Shaping a nanobody against an SMI1/KNR4 family protein

The target is an SMI1/KNR4 family protein from Pseudomonadota: MSPVPASEIDSLEQRLGCAIPPLLRTYHEHIGTLELAETLCSVQPASYVAIEPLIDAYPGITDLLEDLPDSDELRNLVDQLIAFGDYLGNGNLWCFHRVTGEVWYFDHDCPPMLTQMFSDVGQYLDLIMFKCLLTVHGEEDNEEMLREKLGDALVEKWMY

The starting binder is a nanobody, numbered sequentially along its chain: QVQLVESGGGLVQAGDSLRLSCAASGRTSDIFLMAWFRQAPGKEREFVAAIVLDDGSTYYADSVRGRFTISKDNAKNTVNLRMNSLKSEDTAIYYCAAPRKGEYGGVYRPETLSYWGQGTQVTVSS

Here is the predicted structure of the unmutated complex.
């Protein structure tokens, strides 16, 4: 995927009603073609992997919310999340919170449905680069080291 | 085009409570949330709390959750920070801040916010 012109990123931000995180903008504007361990969502409206509000990226989430206690709290959270990454194309999505900048993981299969995983997109990108380095060095299966460095919650989501 | 003015700082003893206020003026329709940051001597500015102006959603740093409460008064375009159970480590200059409407929120990171007040000193003595 080629680098994206700034004007297209500007158009995306206008549709979203907010800017995307600066590091995510920098990645798309200057890199865009780097193959990562996970698929980053497209700035352009492409198939189902576009950068867009979580409720638009996974419309079935309204049905999931109706089945849960405390759905008002979760609905409010969902309204603030913007999908920017697609884990393995399985319907699970990485999102940033438009107010806090925190990175959340949406898991449509396994509770909990929403998990706060990183304080910002920079930490997410550091993880992805760390994952790539582990793969290059043949260490991607060293679960003990991964849990020690990354914490149990992240490893549980990442190993699936 | 938005001016933010803090008030309510002062000297208090550990365990006391204090209320800070932030008044917004100018084109207040240009902001969608207001946040408090603080900066202790020799340290970087850190996030304290934020409130989204249209739906009232609140966000807190872990170090203040349960002790501080942020609230808004839409009639006066003000946001208040009630600080209970104050500790000496709460001593700092407290700043009110807001992003411009349409900007990235990222409120935990001060570089994402466009509007800043001048700050008000809170000193907690033991």
């Amino acid at each position: 995927m080629s680098p994206v012109p700034a004007s297209e990123i500007d158009s995306l931000e206008q549709r979203l009603g907010c800017a995307i995180p600066p590091l995510l903008r920098t990645y798309h504007e200057h890199i865009g073609t780097l193959e990562l361990a996970e698929t980053l969502c497209s700035v352009q409206p492409a198939s189902y992997v576009a950068i867009e509000p979580l409720i638009d990226a996974y419309p079935g989430i309204t049905d999931l919310l109706e089945d849960l206690p405390d759905s008002d709290e979760l609905r409010n959270l969902v309204d603030q999340l913007i999908a920017f990454g697609d884990y393995l194309g399985n319907g699970n999505l990485w999102c940033f919170h438009r107010v806090t900048g925190e990175v959340w993981y949406f898991d449509h299969d396994c509770p909990p449905m929403l998990t706060q995983m990183f304080s910002d997109v920079g930490q997410y990108l550091d993880l992805i680069m760390f994952k790539c380095l582990l793969t290059v060095h043949g260490e991607e299966d060293n679960e003990e080291m991964l849990r020690e460095k990354l914490g149990d919650a992240l490893v549980e989501k990442w190993m699936y | 085009q938005v001016q933010l003015v803090e008030s309510g700082g002062g000297l208090v003893q550990a365990g006391d409570s204090l209320r800070l206020s932030c008044a917004a003026s100018g084109r207040t329709s240009d902001i969608f949330l207001m946040a408090w940051f603080r900066q202790a001597p020799g340290k970087e500015r850190e996030f304290v709390a934020a409130i989204v102006l249209d739906d009232g959603s609140t966000y807190y740093a872990d170090s203040v959750r349960g002790r501080f409460t942020i609230s808004k008064d839409n009639a006066k375009n003000t946001v208040n920070l009630r600080m209970n159970s104050l500790k000496s480590e709460d001593t700092a200059i407290y700043y009110c801040a807001a992003p411009r409407k349409g900007e990235y929120g990222g409120v935990y990171r001060p570089e994402t916010l466009s509007y800043w007040g001048q700050g008000t000193q809170v000193t907690v003595s033991s």

All structures and effects on binding described here come from computational prediction, and none has been measured.

What does V52I+S57Y do in the binder's CDR2? This variant is predicted to bind better than the starting design. Binder V52 rests against target V99, and the longer isoleucine reaches R98 as well. Binder S57 has no steady partner, whereas tyrosine lies against target Q80 and V99. Both substitutions plausibly bury more surface around this target loop, though their effects cannot be separated.

The pose also shifts. Binder F32 now meets target C18 and A19, and binder D55 forms a salt bridge with target R98. In exchange, binder Y59 leaves target H97, binder Y104 leaves target I20, and binder G102 loses its backbone hydrogen bond to target A19. This variant becomes the reference, the best design so far, on which further substitutions are made and judged.

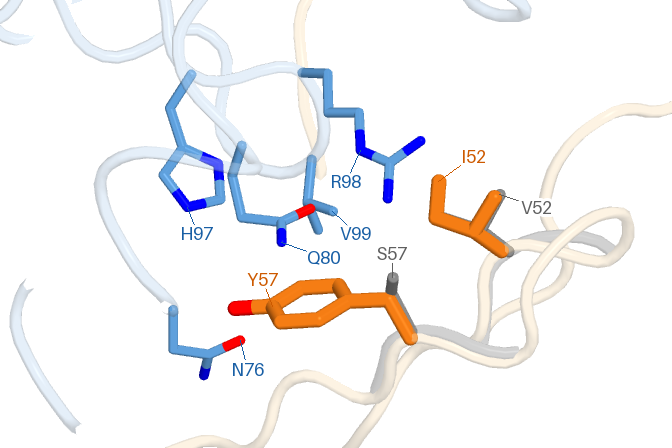
V52I+S57Y near target Q80, R98 and V99, with the old binder laid onto the new pose, old side chains in gray, new ones in orange and target residues in blue. Dashes in these pictures mark polar contacts in a single prediction; only those that persist from model to model count as bonds in the text.

How does G105D fare in CDR3? It is expected to reduce affinity sharply. Binder G105 only grazes target P22, T100 and G101, and with aspartate there the model cannot place the binder reliably. Those light contacts do not explain why this reference takes the substitution so poorly.

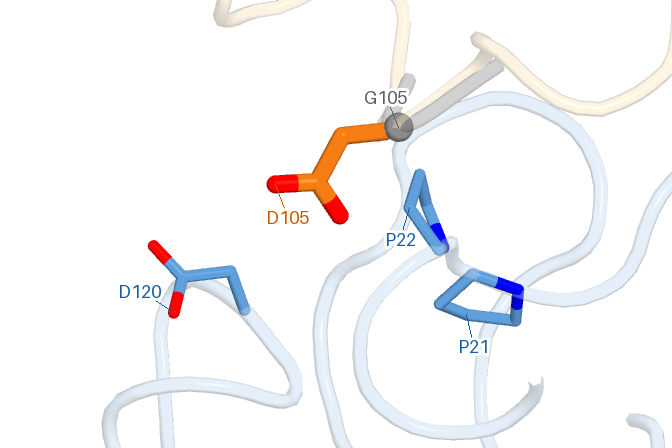
Binder G105D beside target P21, P22 and D120.

What happens with Y57Q+R109K, spanning CDR2 and CDR3? Predicted binding is far worse, and no dependable pose emerges. In the reference, binder Y57 covers target Q80 and V99, while binder R109 forms a salt bridge with target D120. Glutamine gives up the aromatic ring and lysine keeps the positive charge, so the first looks more disruptive, but this variant alone cannot tell them apart.

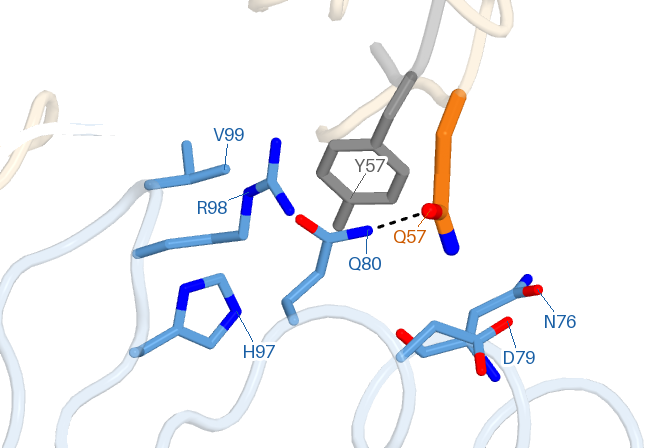
Binder Y57Q with target Q80, R98 and V99.

What is the effect of K101S in CDR3? It is predicted to diminish binding. Binder K101 makes only faint contact with target E13, and serine removes a positive charge near that acidic residue. With no trustworthy pose for the variant, it is unclear whether this is the cause.

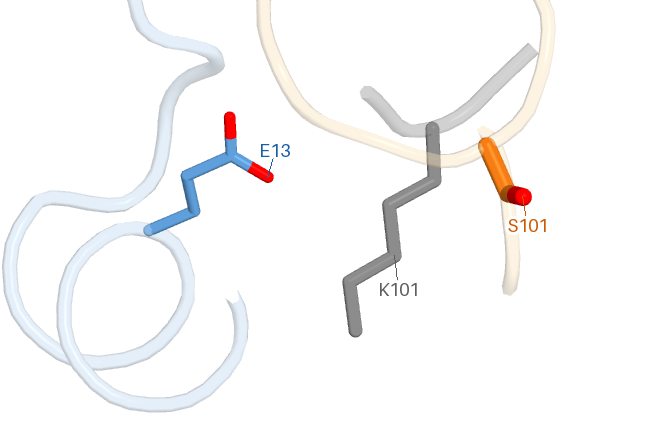
Binder K101S near target E13, with the variant laid onto the reference pose.

And Y59F, in CDR2? Predicted binding is essentially unchanged. Phenylalanine sits against target V99 and T100 just as tyrosine does, suggesting that the hydroxyl adds little and the ring supplies the contact. The reference keeps Y59.

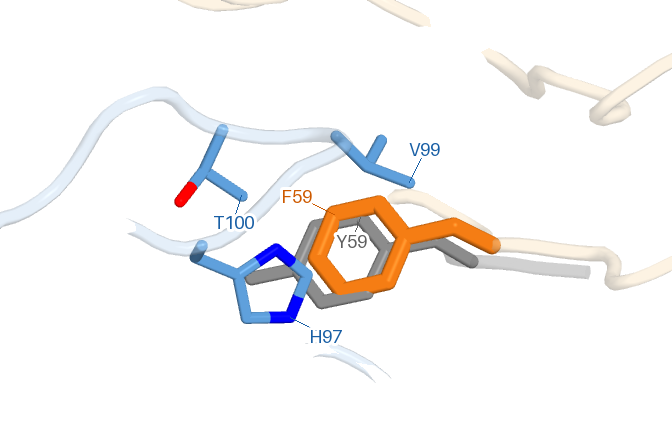
Binder Y59F next to target H97, V99 and T100.

What follows from Y57L? This CDR2 variant is predicted to bind much worse. The tyrosine's contacts with target Q80 and V99 give way to an uncertain pose. Leucine is hydrophobic too, but shorter and branched, so the site seems to need the reach or flat face of tyrosine. As a lone substitution, it ties the loss directly to binder position 57.

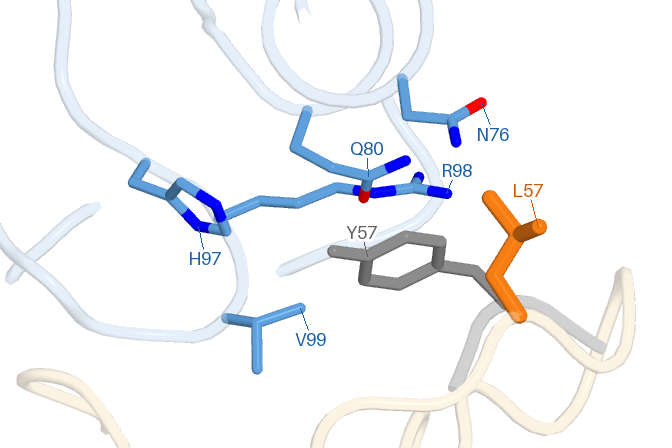
Binder Y57L among target N76, Q80, R98 and V99.

How does the binder respond to Y104R in CDR3? The substitution is expected to reduce affinity greatly. Binder Y104 leans on target A19 and V99 and makes a hydrogen bond to the V99 backbone, while the arginine variant finds no convincing placement. Arginine can donate hydrogen bonds, but a flexible, charged side chain is probably a poor substitute for a ring against these nonpolar residues.

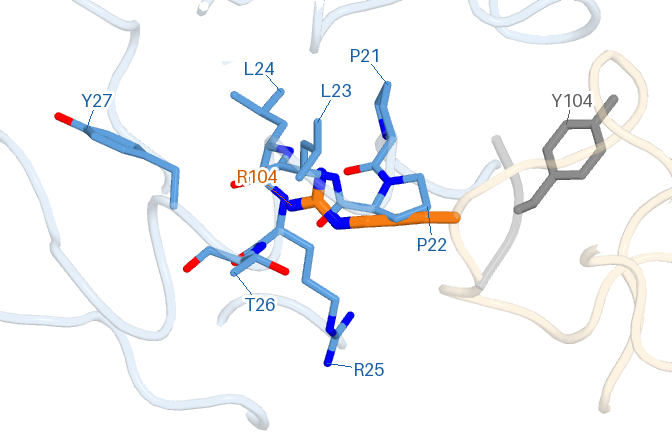
Binder Y104R, laid onto the reference pose, near target P21, P22 and R25.

What about Y57T+G102M, in CDR2 and CDR3? Together they are predicted to diminish binding severely, and the binder's position becomes uncertain. Threonine is probably too short to span target Q80 and V99 as binder Y57 does. Binder G102 lies at the fringe of target E13 and R25, where methionine adds bulk beside charged residues. Either substitution could contribute.

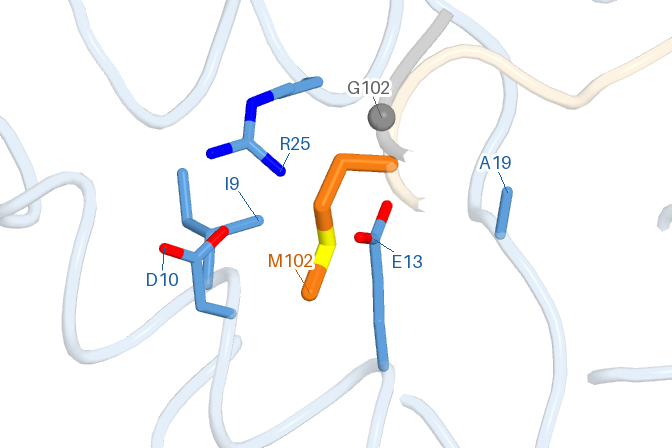
Binder G102M, laid onto the reference pose, near target E13, A19 and R25.

Where does F32R+G106F lead? This pairing of CDR1 and CDR3 substitutions is predicted to bind far worse, with no well-defined complex. Binder F32 lies on target C18 and A19, a nonpolar patch unlikely to welcome arginine. Binder G106 skims target V99, T100 and G101, where a phenyl ring may not fit. Their individual costs are unknown.

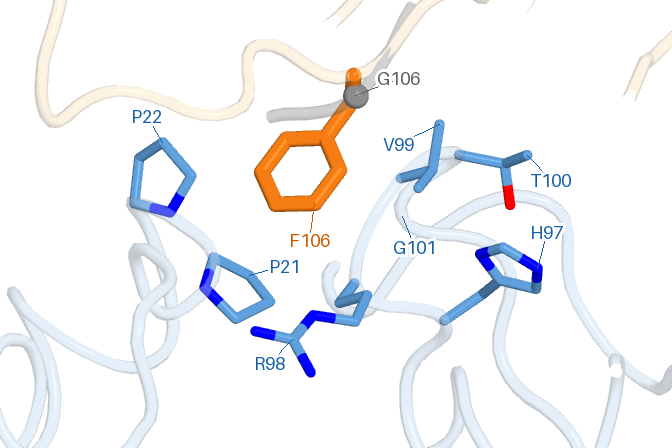
Binder G106F beside target V99, T100 and G101.

What comes of Y57T+Y59F, both in CDR2? A large drop in affinity is expected. The reference sets these tyrosines against target Q80, V99 and T100, but the variant has no reliable pose. Since Y59F alone makes little difference, Y57T is the likelier cause, in line with the other replacements of binder Y57.

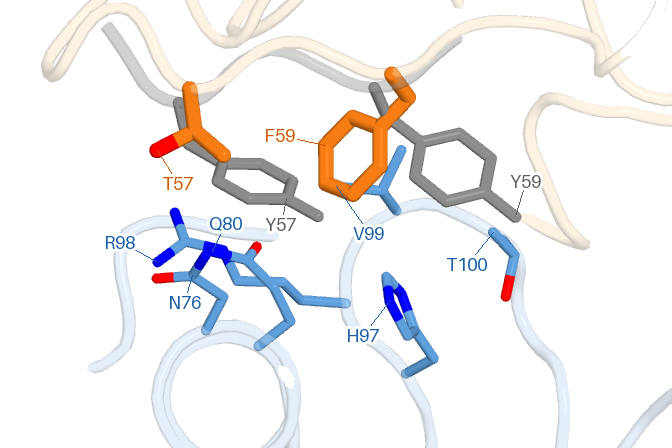
Binder Y57T+Y59F with target Q80, V99 and T100.

How does D55L+G106V turn out? These CDR2 and CDR3 substitutions are predicted to diminish binding greatly, leaving the pose unresolved. Leucine cannot make the salt bridge that binder D55 forms with target R98. Valine, meanwhile, puts a branched side chain where binder G106 passes target V99, T100 and G101. Both are plausible liabilities, and neither is isolated here.

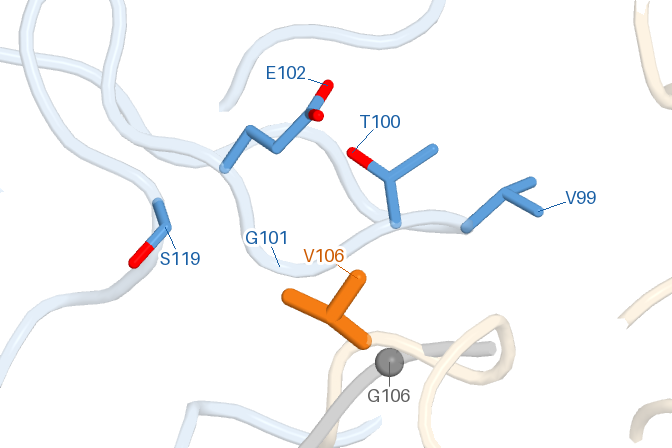
Binder G106V, laid onto the reference pose, near target V99, T100 and G101.

What does G106A do by itself? It is expected to reduce affinity steeply. One added methyl group in CDR3 is enough to leave the model unsure of the pose, although the glycine hardly contacts target V99, T100 and G101. The binder's loop may need a backbone shape that favors glycine, or there may be no room for a side chain. Either reading also fits the phenylalanine and valine variants.

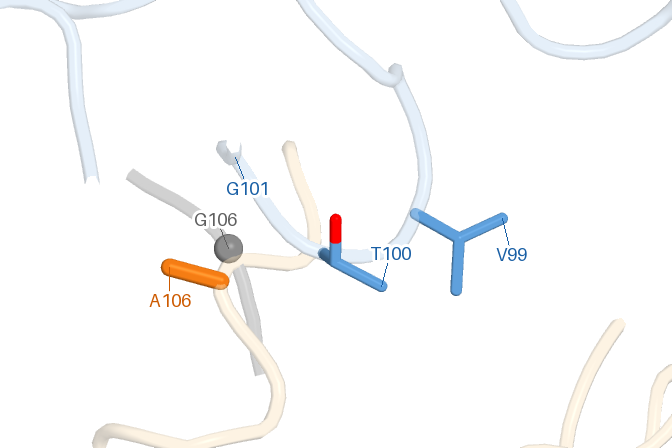
Binder G106A alongside target V99, T100 and G101.

And what of R109K alone, in CDR3? It is expected to enhance affinity. Lysine preserves the salt bridge to target D120 and also settles its side chain against that residue, perhaps because its slimmer tip fits more closely. This points to Y57Q as the trouble in the earlier Y57Q+R109K pair. R109K is carried forward into the new reference.

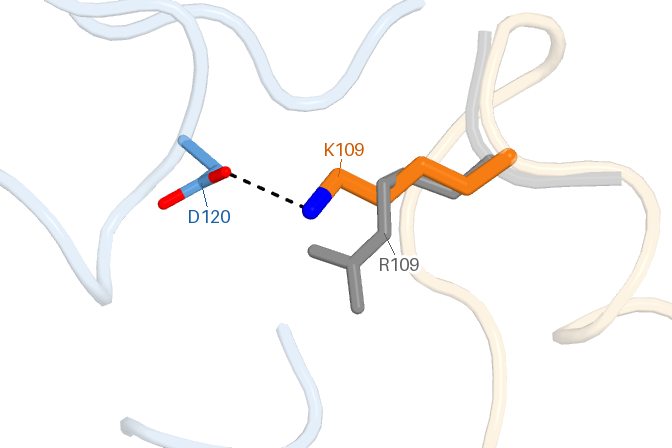
Binder R109K with target D120.

How does A50L+G105K compare, in CDR2 and CDR3? It is predicted to bind much worse than the new reference, and cannot be placed with any certainty. Binder A50 just brushes target V99, and binder G105 is similarly light against target P22, T100 and G101. Leucine could crowd V99, or a long, positive lysine could suit its surroundings poorly, but these sparse contacts do not settle the matter.

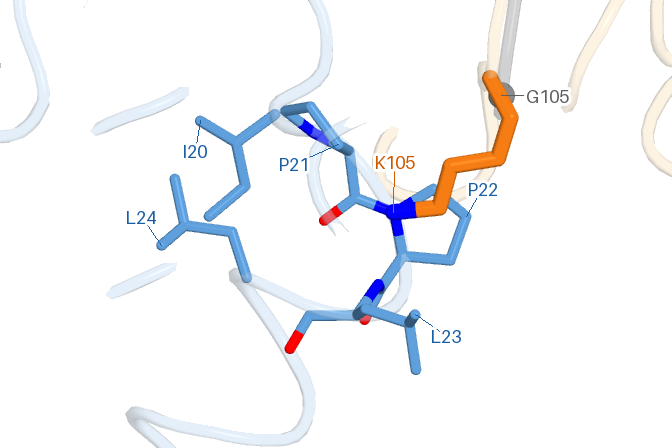
Binder G105K, laid onto the reference pose, near target I20, P21 and P22.

What is the result of Y57R+Y59A in CDR2? Predicted affinity falls a long way, and the binder loses its defined position. The pair removes both rings that cover target Q80, V99 and T100. Arginine has length but brings a positive charge near target R98, while alanine offers little surface. The result fits the pattern at binder position 57, though it cannot show what Y59A costs alone.

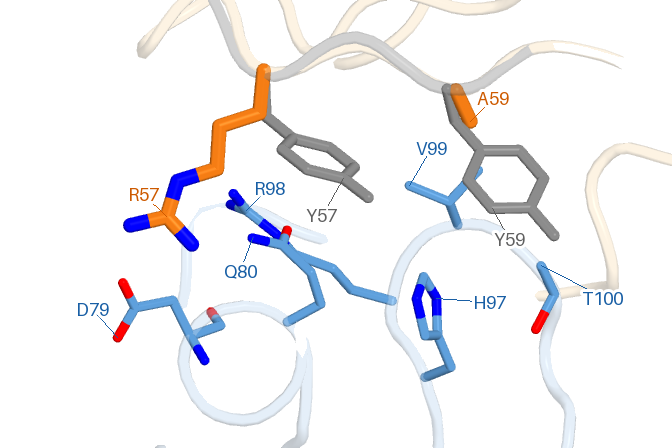
Binder Y57R+Y59A, laid onto the reference pose, near target Q80, R98, V99 and T100.

What happens when K101S+G105D are combined in CDR3? The pair is predicted to boost binding. Where binder K101 merely grazes target E13, serine hydrogen-bonds to both E13 and R25, its hydroxyl being able to donate and accept. Binder D105 turns the glycine's glancing contact with target P22 into real packing. These gains apparently outweigh the like charges of binder D105 and target D120 sitting close together, and the loss of binder Y104's packing against target V99.

Each substitution alone is predicted to weaken binding in the earlier reference, which has R109. They may depend on each other, on K109, or on both, and these variants cannot distinguish the possibilities. Both substitutions are kept.

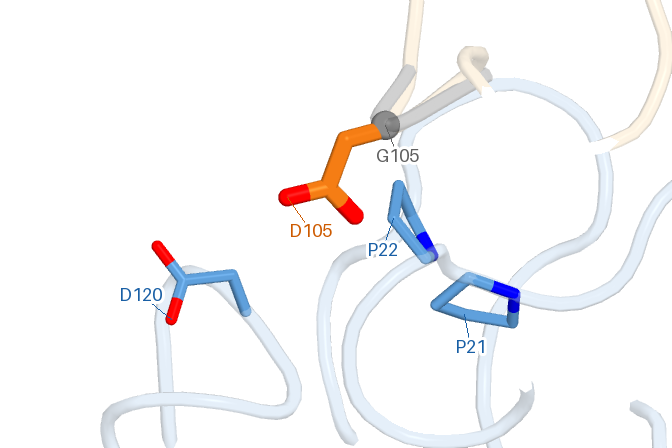
Binder G105D next to target P21, P22 and D120.

The best design overall carries V52I+S57Y+K101S+G105D+R109K. It is predicted to bind far better than the starting nanobody, although confidence in its modelled interface is only moderate.

Its sequence is: QVQLVESGGGLVQAGDSLRLSCAASGRTSDIFLMAWFRQAPGKEREFVAAIILDDGYTYYADSVRGRFTISKDNAKNTVNLRMNSLKSEDTAIYYCAAPRSGEYDGVYKPETLSYWGQGTQVTVSS

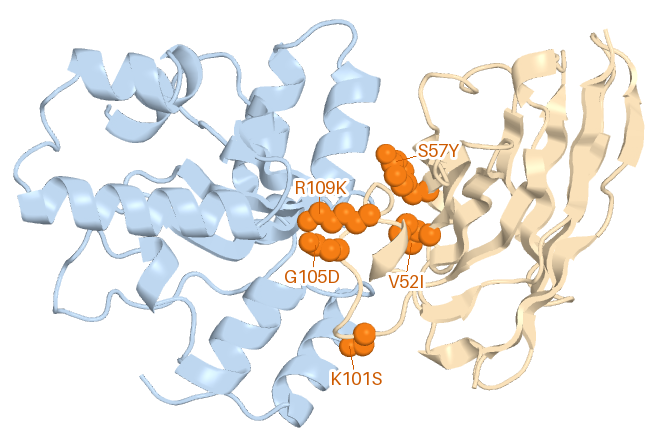
The whole final complex, with the target in pale blue, the binder in pale orange and side chains that differ from the start as orange spheres.

The predictions favor a binder that surrounds the target's R98, V99 and T100 loop with nonpolar and aromatic side chains. Binder L33, I52, Y57, Y59 and V107 all meet target V99, and binder Y104 and V107 hydrogen-bond to its backbone. Tyrosine is preferred at binder positions 57 and 104, while either tyrosine or phenylalanine serves at 59. Binder F32 covers target C18 and A19, and binder Y108 covers target T100 and E102, though neither is varied alone.

Around this core, the modelled interface favors matched polar partners: binder D55 for target R98, lysine over arginine at binder 109 for target D120, and binder S101 between target E13 and R25. That serine and binder D105, against target P22, are favored only as a pair in the K109 design. The predictions argue against replacing binder Y57 with the nonaromatic residues tried, putting arginine in place of binder Y104, or adding even a small side chain at binder G106.